Biochemist: The target is sporulation initiation phosphotransferase B from Bacillales.

Target sequence: MEERLSAQELLKYSRHDHMNTLHLIRMMLDLGKEDGVRQAIDDAVEKARHESALGAMDMPGLAVWLLTFGWRFPEYEVSLDVATDGPGDREADAEAEAFLEELFSVLQDGLSPYAEYGAQIRVKTESGAWSATFTLTGPHQLQEGLAEASPDARFTFHHSEEDGQLMMTVAGRKVDR

Starting minibinder: GITIDEAIEEVAEAARELRERGGGRLSSEDKAEIIDLAERLMEEADEDDPFAYSRYLFATLAALLS

Here is the predicted structure of the unmutated complex.
């Protein structure tokens, strides 16, 4: 099992990723590709909006895990769609992050180096309710089945296969205390 | 080091100054200069919030639009 990224490693990856975006735009400016510059800016703004929305989840471990997903699981081409209309559930944060890390670590072991994989990630939060849905494309080996959430977890885990895609959802709701 | 919020302010100030010199417009050379400044400040930034870099990129790109 690879270790989780430290806070310092995360900051380095985030800085490097955003620096690469600036380098790309600078290169397009130098080449006089005005339509390309506009498109690159529009794409970067949309990506930045979704990444920034992760920060509003009040689930900081999960937010960082989602932000860095493509770096830890580079086999997947990732798209991220985040809609935060209030906080999620802070108390579920560490357990949800750990569950997803184990889940994807197991999936990663079964990936083929000769296949193409995609991950569409949709995240929603609203007034203590939250969900993260992963729609995975590419051939996945499910020989031993997928892990199950603990009966005591503050979230549920559901999965299905539809049209050759593996769809997985973790979801929860803050409870009264 | 500087914070990301301080870097955002410096980029915005530089863009404003270049626009004033160019009669309200940024040339391609002006845009390249703004990007070069943004890269230098990002390297100097002392930041502990990785989501701040997304805000910085957004603010920098907004300064380039005209």
């Amino acid at each position: 099992m690879e270790e989780r990224l430290s806070a310092q490693e995360l900051l380095k990856y985030s800085r490097h990723d955003h620096m690469n975006t600036l380098h790309l735009i600078r290169m397009m400016l130098d080449l006089g590709k005005e339509d390309g510059v506009r498109q690159a800016i529009d794409d970067a703004v949309e990506k930045a909006r979704h990444e920034s929305a992760l920060g509003a989840m009040d689930m900081p471990g999960l937010a960082v895990w989602l932000l860095t997903f493509g770096w830890r699981f580079p086999e997947y081409e990732v798209s991220l769609d985040v809609a935060t209309d209030g906080p999620g559930d802070r108390e579920a944060d560490a357990e949800a992050e750990a569950f997803l890390e184990e889940l994807f670590s197991v999936l990663q072991d079964g990936l083929s180096p000769y296949a193409e994989y995609g991950a569409q990630i949709r995240v929603k939060t609203e007034s203590g309710a939250w969900s993260a849905t992963f729609t995975l494309t590419g051939p996945h080996q499910l020989q031993e089945g997928l892990a199950e959430a603990s009966p005591d977890a503050r979230f549920t885990f559901h999965h299905s296969e539809e049209d050759g895609q593996l769809m997985m959802t973790v979801a929860g709701r803050k409870v009264d205390r | 080091g500087i914070t990301i919020d301080e870097a955002i302010e410096e980029v915005a100030e530089a863009a404003r100054e270049l626009r004033e010199r160019g009669g309200g417009r940024l040339s391609s050379e002006d845009k390249a200069e703004i990007i070069d400044l943004a890269e230098r400040l990002m390297e100097e930034a002392d930041e502990d919030d990785p989501f701040a870099y997304s805000r910085y990129l957004f603010a920098t790109l907004a300064a380039l639009l005209s």

Structural biologist: All structures and outcomes here are computed predictions, plausible but unconfirmed by measurement.

Biochemist: What does M42L/Y53F do to the binder?

Structural biologist: It scores above the start and becomes the reference, the design we build on. Binder L42, in helix 2, keeps methionine's contacts with target R15, H18 and M19. In helix 3, F53 loses tyrosine's hydrogen bond to target R15 but adds L11. Nonpolar packing may suit this patch, though neither edit is isolated.

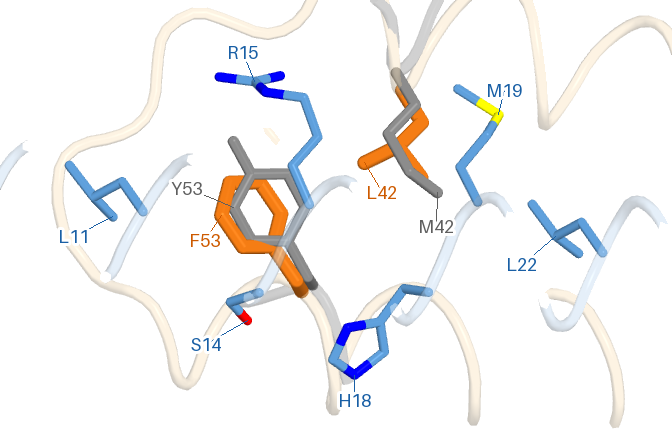
M42L/Y53F, with old side chains gray, new ones orange and target residues, including L11, R15 and H18, blue. In every panel, a dashed line is a polar contact in that particular model; some don't hold up in repeat predictions, and the text doesn't count them.

Biochemist: And A38Y/A45W?

Structural biologist: The pair is predicted to impair binding. Y38 rests against target L22, which alanine only grazed, while W45 just keeps a backbone hydrogen bond to target R15. Binder I35 loses target L22, and binder E39 its hydrogen bond to target H23, so the added bulk may disturb neighbours.

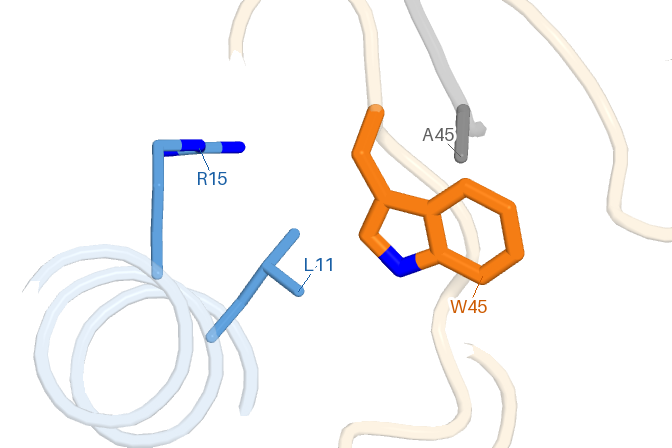
A45W beside target L11 and R15.

Biochemist: What about E43L?

Structural biologist: It scores level with the reference and is not kept. Leucine leans on target M19, which glutamate hardly reached, but this contact seems to matter little.

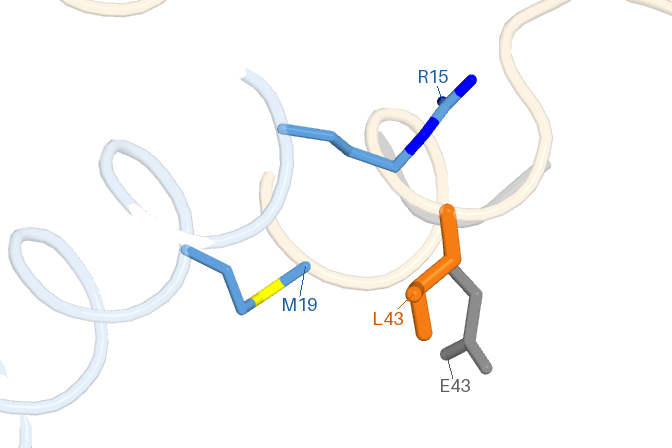
E43L with target R15 and M19.

Biochemist: How does K31Y/D36W/F53N fare?

Structural biologist: It scores below the reference. Y31 gains a hydrogen bond to target R38, but W36 forfeits the salt bridge to target R26. N53 trades aromatic packing along target L11, S14, R15 and H18 for a hydrogen bond to R15. Either loss could be responsible.

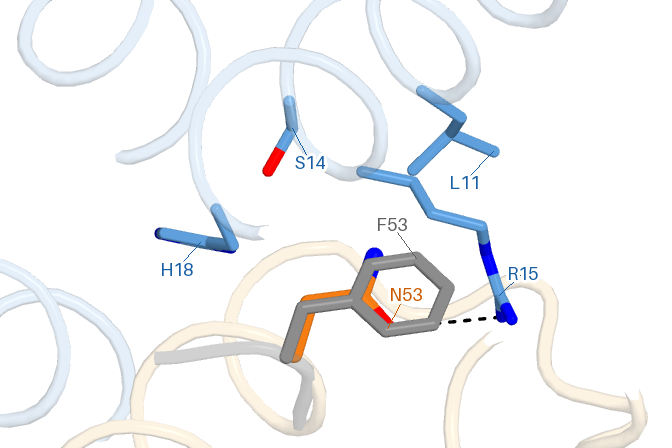
F53N among target L11, S14, R15 and H18.

Biochemist: What happens with A32I?

Structural biologist: Predicted binding is about unchanged, so the reference stands. Isoleucine reaches beyond target R26 to L29 and D30, without evident benefit.

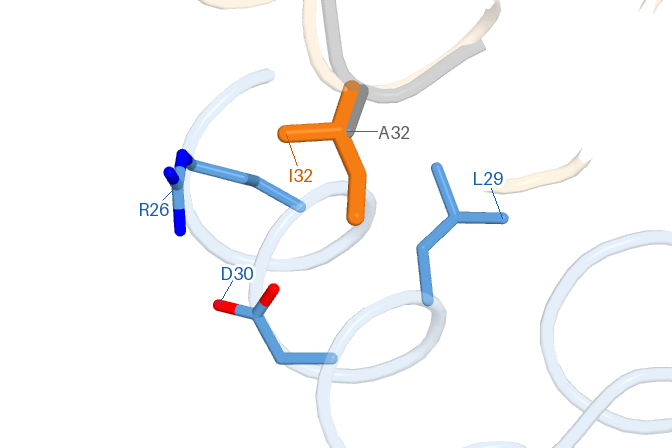
A32I near target R26, L29 and D30.

Biochemist: And S28R/A32I/S54P?

Structural biologist: This design is predicted to improve binding and becomes the reference. Binder position 28 exchanges a hydrogen bond to target E34 for one to the backbone of L29, a residue both R28 and I32 now touch. P54 gives up serine's hydrogen bonds to target H18 and E51 and sits against H18, E51 and S52. Since A32I alone is neutral, the gain probably involves R28, P54 or the combination.

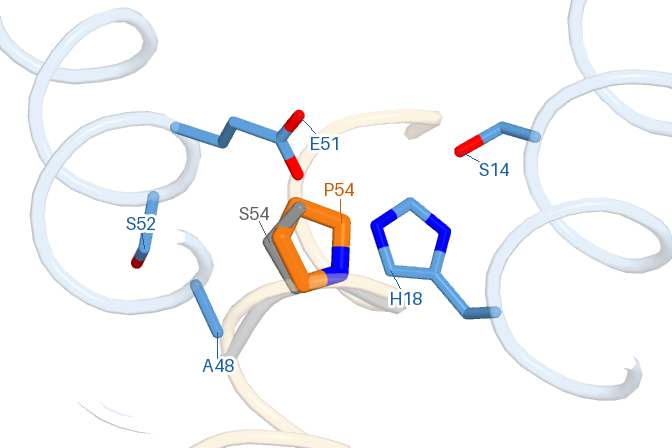
S54P with target H18, E51 and S52.

Biochemist: What does L57A do?

Structural biologist: It roughly ties the reference, and leucine stays. Alanine keeps target H18 but loses T21, L22 and A48. The contacts don't explain why shedding so much packing is tolerated.

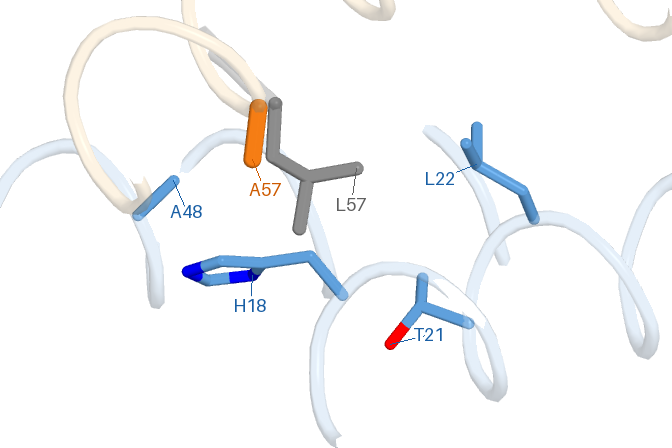
L57A facing target H18, T21, L22 and A48.

Biochemist: How about I35V/P54A/L57V?

Structural biologist: That scores below the reference. V35 and A54 retain their predecessors' partners, while V57 holds only target H18. Because alanine at 57 tolerates a similar loss, the cost may lie in trimming binder 35 or 54, or in valine's poor fit to helices.

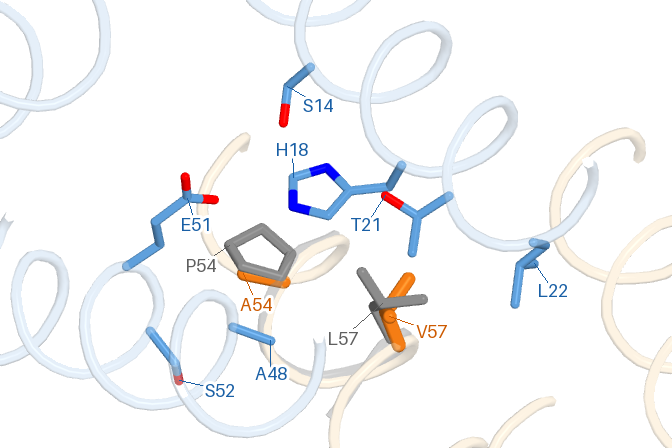
P54A and L57V near target H18, L22, A48 and E51.

Biochemist: What comes of K31Y/D49V?

Structural biologist: It scores far below the reference. Y31 touches target L29 as lysine did, and loop residue 49 loses a marginal contact with target L11. Elsewhere, binder P50 loses its backbone hydrogen bond to target S14. These changes hardly explain so large a drop; perhaps the aspartate stabilizes the start of helix 3.

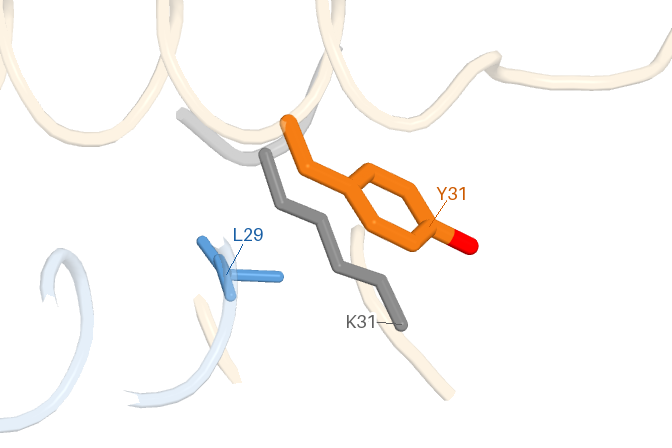
K31Y beside target L29.

Biochemist: And L61K?

Structural biologist: Lysine is predicted to impair binding. It forms a salt bridge with target D42 and touches I41 and V45, but abandons leucine's contacts with I25 and A44. A charge pair apparently cannot replace a nonpolar side chain on this hydrophobic surface.

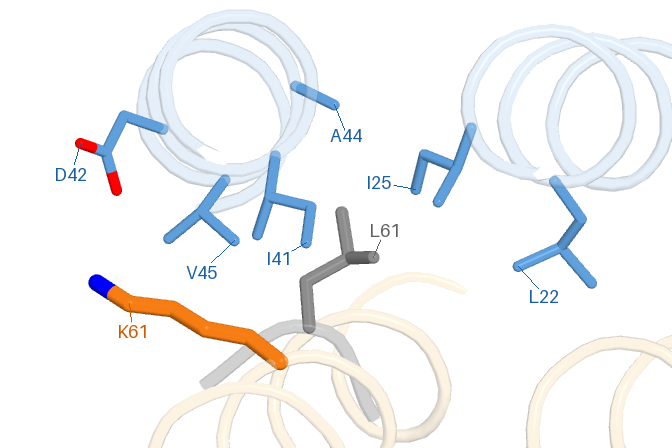
L61K among target I25, I41, D42, A44 and V45.

Biochemist: What is the effect of P54Y?

Structural biologist: The design scores far below the reference. Tyrosine keeps proline's partners and adds target A48, but binder L57 loses A48 and binder L61 loses target I25. The large ring may keep helix 3 from seating properly.

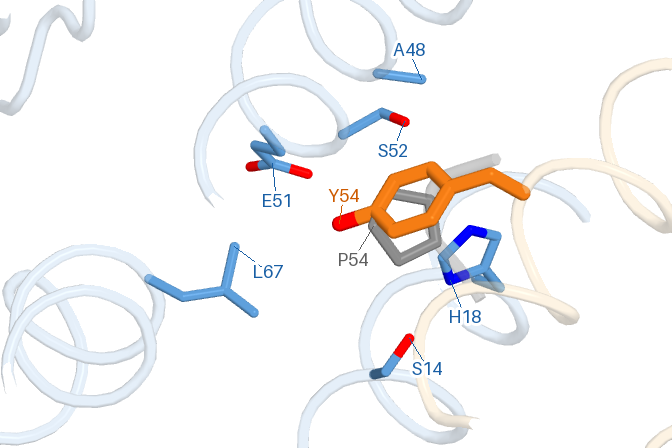
P54Y with target H18, A48, E51 and S52.

Biochemist: And P54N?

Structural biologist: It is predicted to impair binding too. Asparagine hydrogen-bonds to target H18 but loses S52, and the bond between binder P50 and target S14 disappears. Compact shape seems more valuable here than hydrogen bonding.

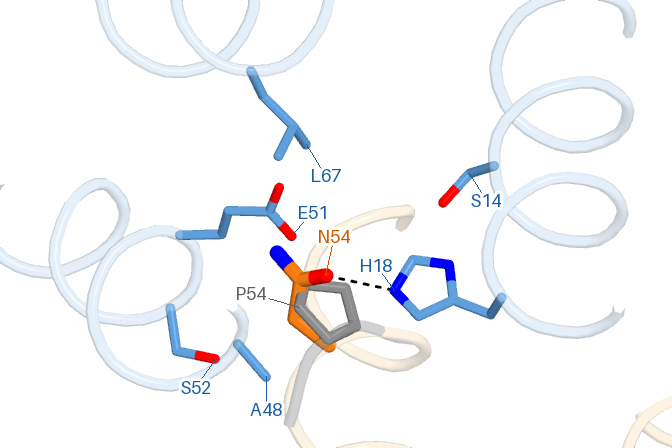
P54N near target S14, H18, E51 and S52.

Biochemist: What about I32A/L42M/P54S?

Structural biologist: Restoring these starting residues scores below the reference. S54 recovers hydrogen bonds to target H18 and E51, and M42 touches H18 again, while A32 loses target L29 and binder R28 loses its bond to that residue's backbone. This fits a preference for proline without isolating it.

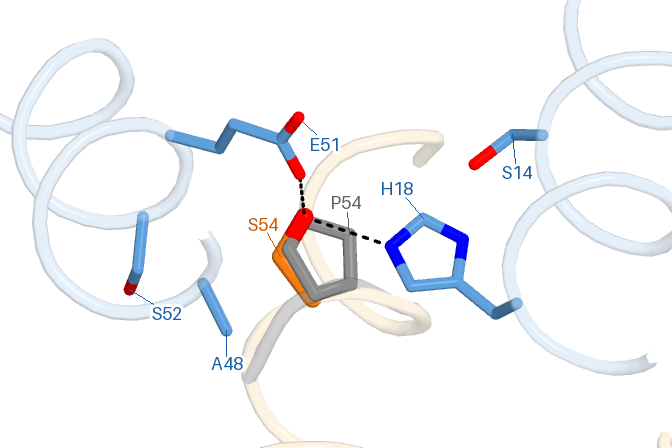
P54S beside target H18, E51 and S52.

Biochemist: How does A62S do?

Structural biologist: It scores above the reference and is carried forward. Alanine and serine both merely brush target V45, so the contacts offer no explanation.

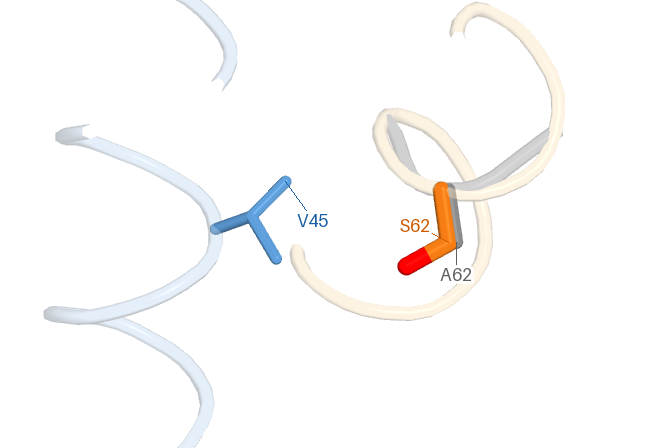
A62S near target V45.

Biochemist: And T60V?

Structural biologist: Valine is predicted to improve binding, giving a new reference. Like threonine, it scarcely reaches target L22. Swapping a hydroxyl for a methyl might help the binder's own packing, but that is conjecture.

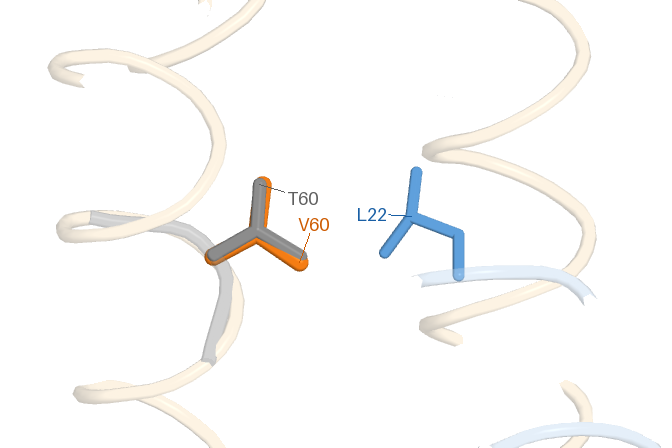
T60V near target L22.

Biochemist: What does E43Q/L57F do?

Structural biologist: It scores below the reference. Q43 has no stable target contact, and F57 shifts from target T21 and A48 toward M19, while binder E39 loses packing against target L22 and H23. Since position 43 tolerates leucine, crowding by phenylalanine is the likelier cause.

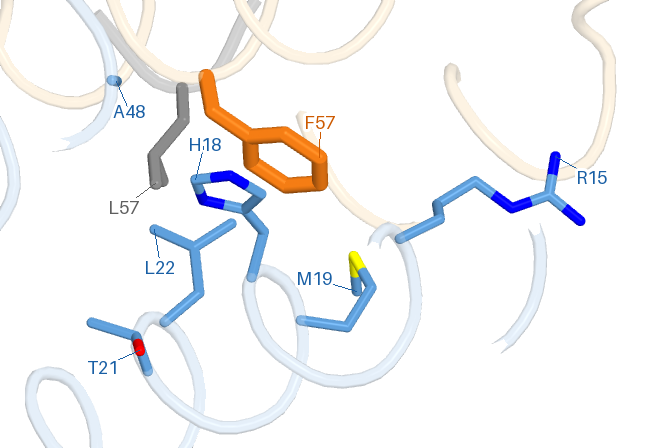
L57F among target H18, M19, T21, L22 and A48.

Biochemist: Which design is best overall?

Structural biologist: The one carrying S28R/A32I/M42L/Y53F/S54P/T60V/A62S, which scores far above the start and has a confidently predicted interface.

Final sequence: GITIDEAIEEVAEAARELRERGGGRLSREDKIEIIDLAERLLEEADEDDPFAFPRYLFAVLSALLS

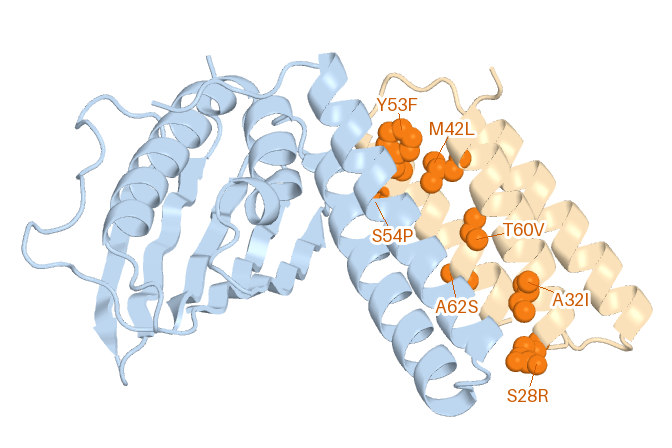
The final complex, with the target pale blue, the binder pale orange and side chains that differ from the start as orange spheres.

Biochemist: So what does this target want from a binder?

Structural biologist: The predictions favor a largely nonpolar face on helix 3. Binder F53 lies along target L11 to H18, compact P54 meets target H18, E51 and S52, and L61 covers target I25, A44 and V45. Binder P50, F51, F58 and L65 extend that face, though no edit tests them.

On helix 2, the favored design sets binder I32, I35 and L42 along the target's R15 to L29 stretch. Its polar links run from binder R28, D36 and E39 to the target's L29 backbone, R26 and H23, respectively. Binder V60 and S62 are favored despite minimal contact.

The predictions argue against lysine at binder 61 and tyrosine or asparagine at 54. Less certainly, because those edits come in groups, they discourage new aromatics at 31, 36, 38, 45 or 57, and replacing D49 or F53. An added hydrogen bond or salt bridge is not enough when it comes at the expense of fit.